# Side-chain swaps in a minibinder against an ATP-binding cassette domain

Target, an ATP-binding cassette domain-containing protein from Gammaproteobacteria: MVTLEQFRYLPSDATRPPACFDLHYSTPGMVAIVGDNGSGKSTLAQLMAGWYPDYLPGDIDGTGLLLGVPIGQLPLVEQSPAIQLVQQSPYLQLSGCTFSVEEEVAFGPENLGLQEAEILRRIDEALTLTNCQSLRHRHPGTLSGGETQRVVIASALAMQPRLLVLDEAFSRLTSAATGTLLERLQQWAQERHSLIVLFERNHFPFLTRCQRVWQLRDGALIPLC

Starting minibinder, 63 residues: MSFFKTREGRREYYARVLRERDRRAYERYQRALETGDEEERERALEELLAVRDIMAKYLGISS

Here is the predicted structure of the unmutated complex.
């Protein structure tokens, strides 16, 4: 599902030697990449989301495959149904176009041209998984930071991705809410035959739920378990 | 609720809103480059790329 072999990304404005990534993982479930701020976690998350080259200008070297497709081969618009990214800043990831949470979650599936019944089923499932059913009719602009994070995750889940990249996507949730959500997401990934990649700080308390953990440090991925 | 009545109309509206967000985020980013304010540049770039990701994954368009 993800293959990086001596993979390097050289940003157009790079002033430092590029990081060199080695990572292989093809089993459904949940894994984590941990690192401190400034380690390059968010850039690696964006690379795994298929943002190169559309939103990450520069060059690549080595081997990088996402769902068996070379990084940079497909336009982001073609990859985005299969690969979804949720980033740390919750407010920026709401569309600004919708008047209810259910409309916000429906936004992506509508663009896929799915039958209405399938869209409704996906909305219901995503809201249930993220504990957002009670928010269903709320205006997205009224949500707390934690509520917004859950709704953005719901929007990504409604796309039914094969690869779900979560970049510090739980920072506004309580520890209890995070634990419950991760348990549901792990089960969802197994049932969907999907991979979740968490990008978190080194002290993230739920790493024991992950099948594999790497640390991003000094420009390299170091296996931890 | 009307989000299921006509996909083409909703998609056109959504595209218009998101293109305006993209234009404003791009202008913010360009101003930050001109002023050399590194913190503003980083914030503006984050917003710009978030908007473009929304456009790609939810409208199937690239900016």
């Amino acid at each position: 599902m993800v293959t990086l072999e001596q993979f390097r990304y050289l940003p157009s404005d790079a002033t430092r030697p590029p990081a060199c990534f080695d990572l292989h993982y093809s089993t459904p479930g949940m894994v984590a990449i941990v690192g401190d701020n400034g380690s390059g976690k968010s850039t690696l998350a964006q690379l795994m989301a298929g943002w190169y080259p559309d939103y990450l200008p520069g060059d690549i070297d080595g081997t990088g495959l996402l769902l068996g497709v070379p990084i940079g081969q497909l336009p982001l618009v073609e990859q985005s149904p299969a690969i979804q990214l949720v980033q740390q800043s919750p407010y920026l990831q709401l569309s600004g176009c919708t008047f209810s949470v259910e409309e916000e979650v429906a936004f992506g599936p509508e663009n896929l041209g799915l039958q209405e019944a399938e869209i409704l089923r996906r909305i219901d499932e995503a809201l249930t998984l993220t504990n957002c059913q009670s928010l269903r009719h709320r205006h997205p602009g009224t949500l707390s930071g934690g509520e917004t994070q859950r709704v953005v995750i719901a929007s990504a889940l409604a796309m039914q991705p094969r690869l779900l990249v979560l970049d510090e996507a739980f920072s506004r949730l309580t520890s209890a809410a995070t634990g419950t959500l991760l348990e549901r997401l792990q089960q969802w990934a197994q049932e969907r035959h999907s991979l979740i990649v968490l990008f978190e700080r080194n002290h993230f308390p739920f790493l024991t739920r992950c099948q594999r953990v790497w640390q991003l440090r000094d420009g390299a991925l170091i296996p931890l378990c | 609720m009307s989000f299921f009545k006509t996909r083409e109309g909703r998609r056109e509206y959504y595209a218009r809103v998101l293109r305006e967000r993209d234009r404003r985020a791009y202008e913010r980013y360009q101003r930050a480059l001109e002023t050399g304010d590194e913190e503003e540049r980083e914030r503006a770039l984050e917003e710009l790329l978030a908007v473009r990701d929304i456009m790609a994954k939810y409208l199937g368009i690239s900016s």

The binder's helix 1 lay along target C97, F107, E110 and N111. Its helix 2 ran from target L92 past W51, Y55 and L76 to F107. All structures and binding outcomes described here were computed, and none was measured. Every swap was made in the binder, and each variant was compared with its parent, the best design at that point.

## The region around target F107 and C97

L59A shortened a helix 2 leucine that rested on target F107. Predicted binding stayed put, and the parent was retained. A59 only grazed target N111, suggesting that the leucine's contact was dispensable in this background.

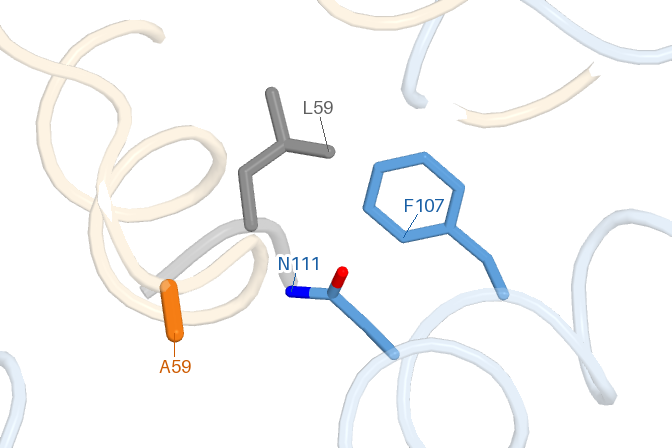
L59A beside target F107 and N111, with the old side chain in gray, the new one in orange and target residues in blue. Here and below, any dashes link polar atoms that lie close in one sampled model; the text counts only contacts that most of the models share.

F3K and Y58L were made together. F3, in the N-terminal loop, touched target E103 and A106, while Y58 in helix 2 touched target F107 and G108 and hydrogen-bonded through its backbone to N111. In the model, this variant bound about as strongly as the parent and was set aside. K3 had no stable partner and L58 kept only target F107, so the lost contacts seemed to matter little.

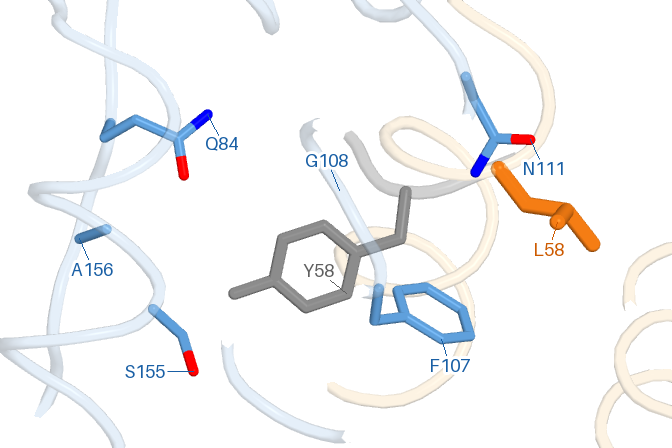
Y58L among target F107, G108 and N111.

V17K replaced a helix 1 valine lying against target C97. The swap was predicted to enhance affinity and was carried forward. K17 still touched C97, presumably through its aliphatic stem, and the backbone of binder L59 gained a hydrogen bond to target N111. The local contacts did not explain the gain.

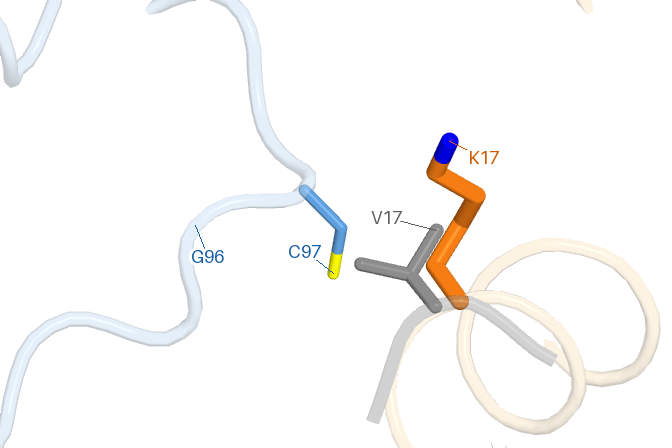
V17K beside target G96 and C97.

L18I altered the next residue, which contacted target S95 and F107. Modelling placed the variant below the parent, and it was dropped. I18 kept both partners, but the bond from binder L59 to target N111 disappeared. A β-branched side chain may have suited the helix less well.

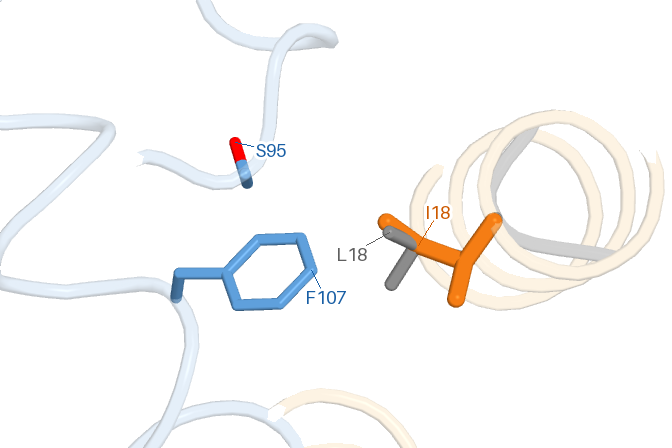
L18I with target S95 and F107.

## Helix 2 and the tail, near target W51, Y55 and V77

R52Q changed a helix 2 arginine that leaned on target Y55 and hydrogen-bonded to it through the backbone. The model expected greatly diminished binding, and the swap was discarded. Q52 preserved both interactions, but binder L18, L49 and K57 lost contacts with target F107, W51 and L85, respectively. The arginine's length or charge may have helped seat the binder.

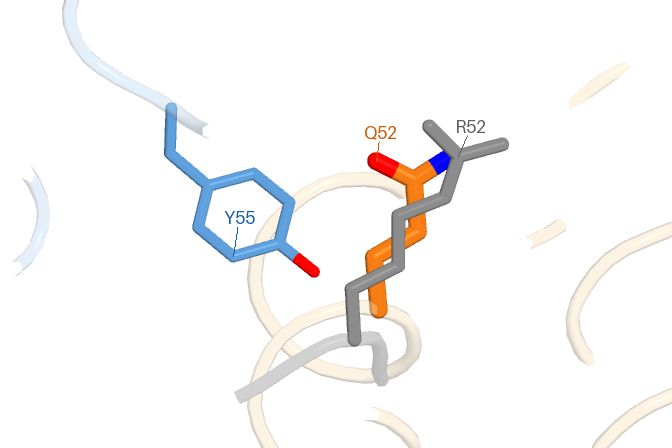
R52Q against target Y55.

F3Y was paired with D53F. In this parent F3 had no lasting contact, whereas D53 in helix 2 touched and hydrogen-bonded to target W51. Computed binding was lower, so neither swap was kept. Y3 remained unengaged, and F53 reached target W51 and L76 without the hydrogen bond. Losing that polar link may have outweighed the added packing, although the swaps were not separated.

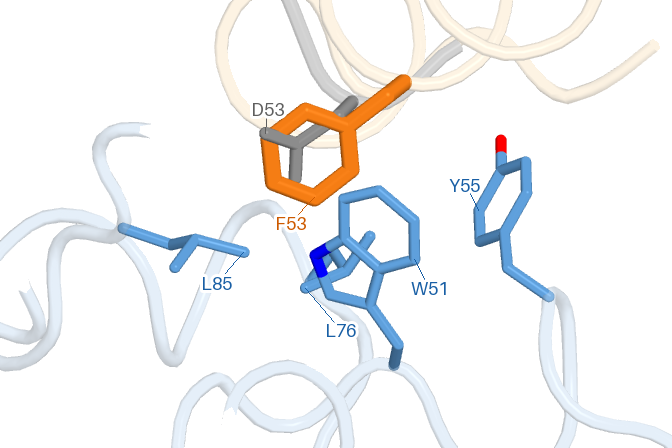
D53F among target W51, Y55, L76 and L85.

I61A trimmed a tail residue that brushed target V77. Predicted binding went down, and the parent stood. A61 made no persistent contact, and binder K57 and L59 lost their holds on target L85, F107 and N111. The isoleucine perhaps steadied the end of helix 2.

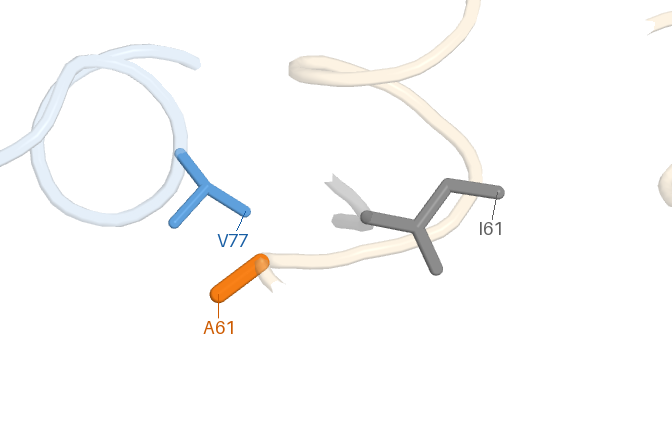
I61A near target V77.

D53Y replaced the aspartate bonded to target W51, this time alone. The variant was modelled as binding more strongly and became the parent. Y53 nestled among target W51, Y55, L76 and L85 and hydrogen-bonded to the L85 backbone, which binder K57 had previously engaged. Tyrosine probably suited this site because its ring covered hydrophobic surface while its hydroxyl, absent from phenylalanine, satisfied a backbone group.

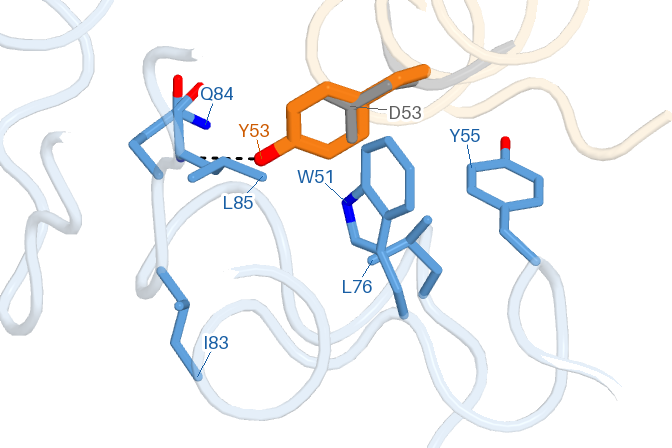
D53Y among target W51, Y55, L76 and L85.

S2N and Y53M changed that tyrosine and an N-terminal serine whose backbone bonded to target E103. The pair was predicted to reduce affinity sharply and was rejected. N2 was disengaged, and M53 kept target W51, Y55 and L76 but lost L85 entirely. This fitted a role for the tyrosine hydroxyl, though S2N may have shared the blame.

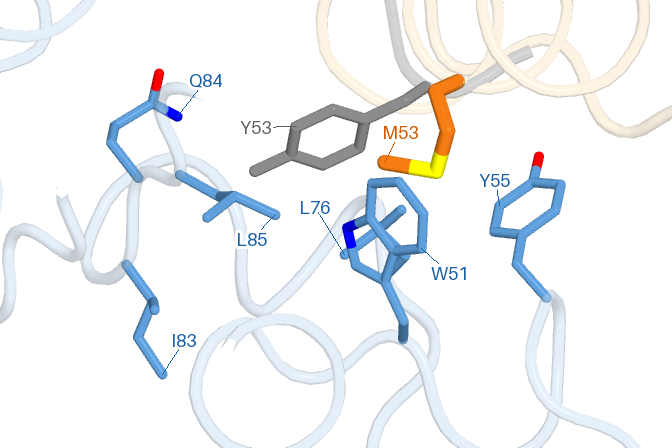
Y53M with target W51, Y55, L76 and L85.

## Helix 2 along target L92, S80 and F107

E47I and A56S were combined. E47 touched target L92, and A56 touched target L76 while bonding through its backbone to S80. The prediction fell below the parent, which was retained. Both new side chains kept their packing partners, but the S80 bond was lost, as was that from binder R21 to the target L92 backbone. Either loss could have contributed.

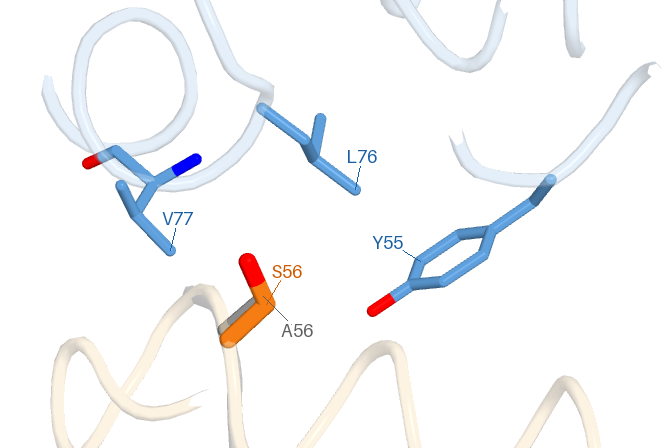
A56S near target Y55, L76 and V77.

L59Y enlarged the leucine on target F107. Binding was expected to diminish, and the swap was not adopted. Y59 still met F107, but binder Y53, I54 and Y58 lost contact with target Y55, S95 and S155, respectively. Since alanine had been tolerated, the extra bulk may have nudged the helix out of place.

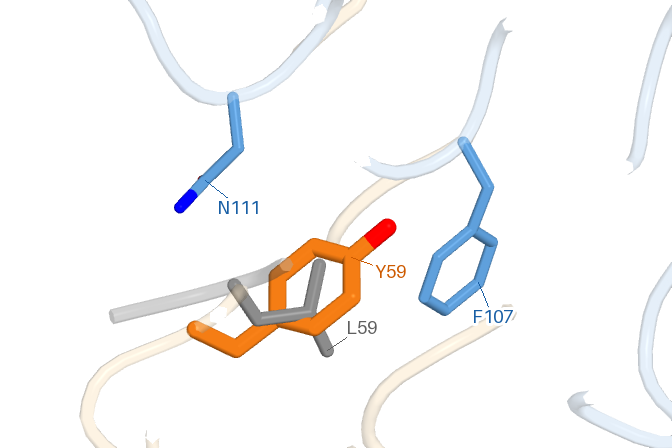
L59Y beside target F107 and N111.

K57R replaced a lysine that by then only skimmed target S80, Q84, L85 and M159. Modelled binding was steady, and the parent was unchanged. R57 lay against target Q84 and bonded to the L85 backbone, but these added contacts brought no evident benefit.

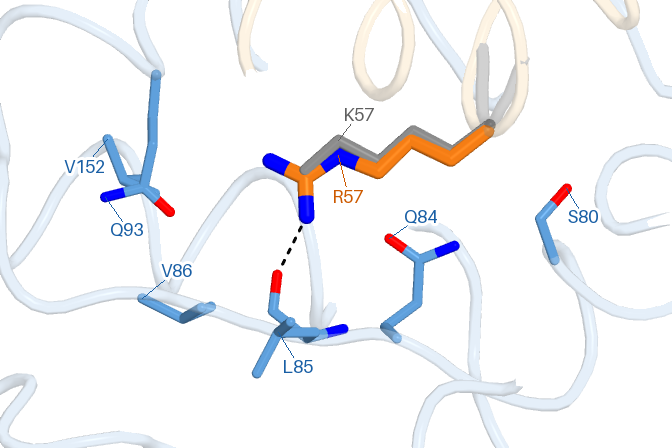
K57R among target S80, Q84 and L85.

## Both helices, from target L92 to N111

R11E and E46Q altered a helix 1 arginine in marginal contact with target N111 and a helix 2 glutamate resting on target L92. Predicted binding went down steeply, and both were discarded. The new residues only grazed those partners, and binder R7, Y14 and K17 lost contacts with target L114, T98 and C97. Charge reversal near the acidic target E110 may have unsettled helix 1, but its effect was not isolated.

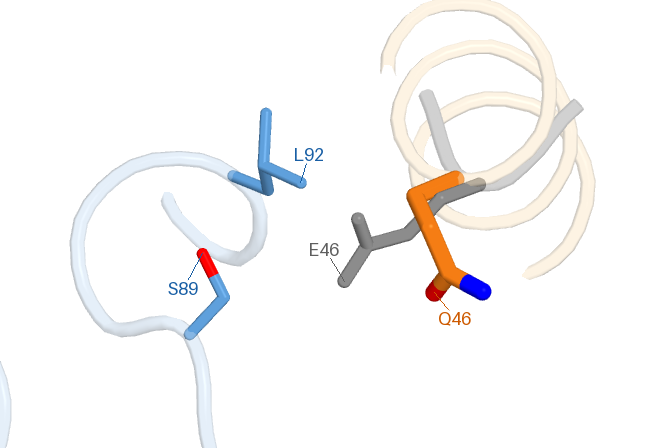
E46Q beside target S89 and L92.

Y14R and Y58N replaced a tyrosine in each helix. Y14 touched target C97, T98 and F107, while Y58 touched target F107, G108, S155 and M159 and bonded through its backbone to N111. This variant appeared in the model to bind more strongly and became the parent. R14 kept C97 and F107 and formed a salt bridge with target E110, while N58 kept F107, G108 and the N111 bond. The salt bridge was a plausible source of the gain, though neither swap was tested alone.

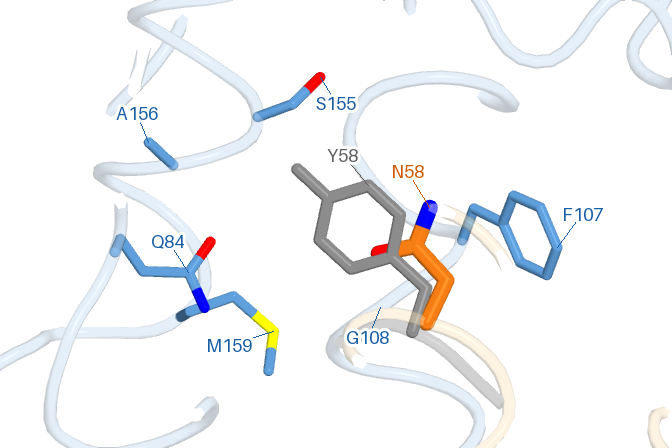
Y58N among target F107, G108, S155 and M159.

## The binder's termini and the end of helix 2

M1I changed the first residue, which lightly touched target E103. The swap was computed to be affinity-neutral and was left out. I1 had no settled partner, and binder R7 lost a salt bridge to target E116, apparently at little cost.

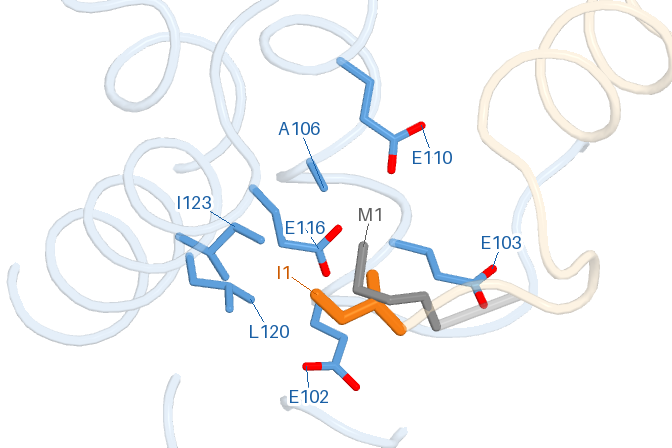
M1I near target E102, E103 and E116.

S62A removed a hydroxyl from a tail residue at the fringe of target V77. Modelling placed it level with the parent, which was kept. A62 remained just as peripheral, which probably explained the indifference.

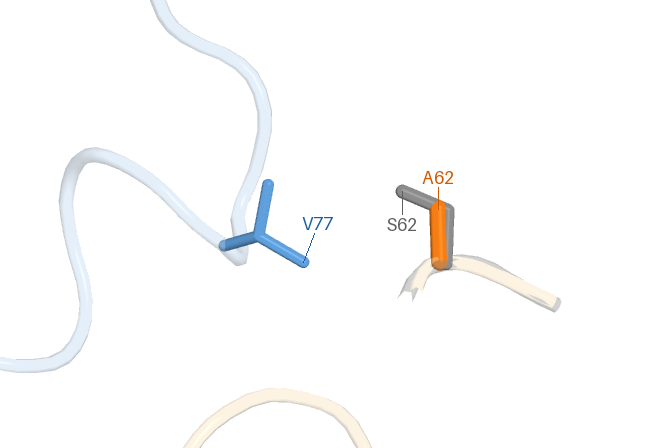
S62A near target V77.

N58F and L59F replaced neighbours that both contacted target F107, with N58 also engaging target G108 and N111. The model expected much weaker binding, and the pair was dropped. F58 touched F107 and N111 without the backbone hydrogen bond, and F59 had no stable contact. Since Y58L had shed that bond in a neutral variant, crowding by adjacent rings seemed the likelier cause.

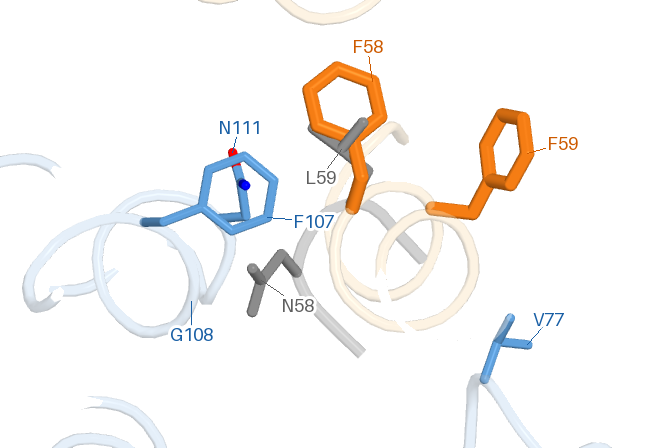
N58F and L59F with target V77, F107, G108 and N111.

## The interface as a whole

The best design carried Y14R, V17K, D53Y and Y58N. It was predicted to bind far better than the starting design, with a confidently modelled interface.

Final sequence: MSFFKTREGRREYRARKLRERDRRAYERYQRALETGDEEERERALEELLAVRYIMAKNLGISS

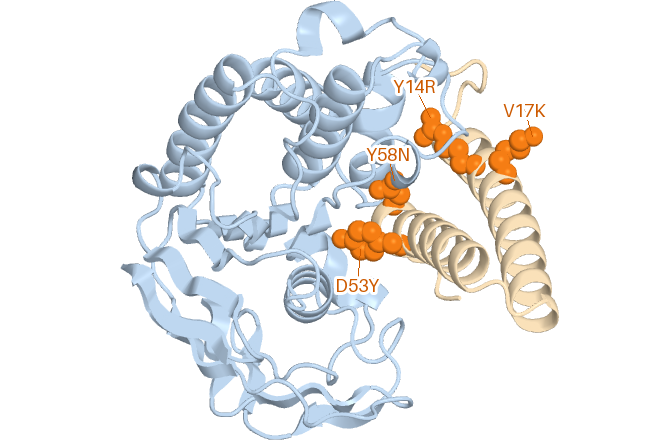
The final complex, with the target in pale blue, the binder in pale orange and side chains that differ from the start as orange spheres.

On helix 1, the predictions favored long, basic side chains. Binder R7, R10 and R14 paired with target E110 and E116, R11 bonded to target N111, K17 lay on target C97, and R21 held the target backbone at L92, L94 and S95. On helix 2, they favored a ring with a hydrogen-bonding tip at position 53, where tyrosine joined target W51, Y55, L76 and L85. They also favored keeping binder R52 against target Y55, L18 against target F107, and I61 in the tail, while modest side chains sufficed at positions 58 and 59.

The predictions disfavored variants with an aromatic residue at binder position 59. On the less certain evidence of paired swaps, they also disfavored an acid at position 11 and a purely nonpolar side chain at position 53.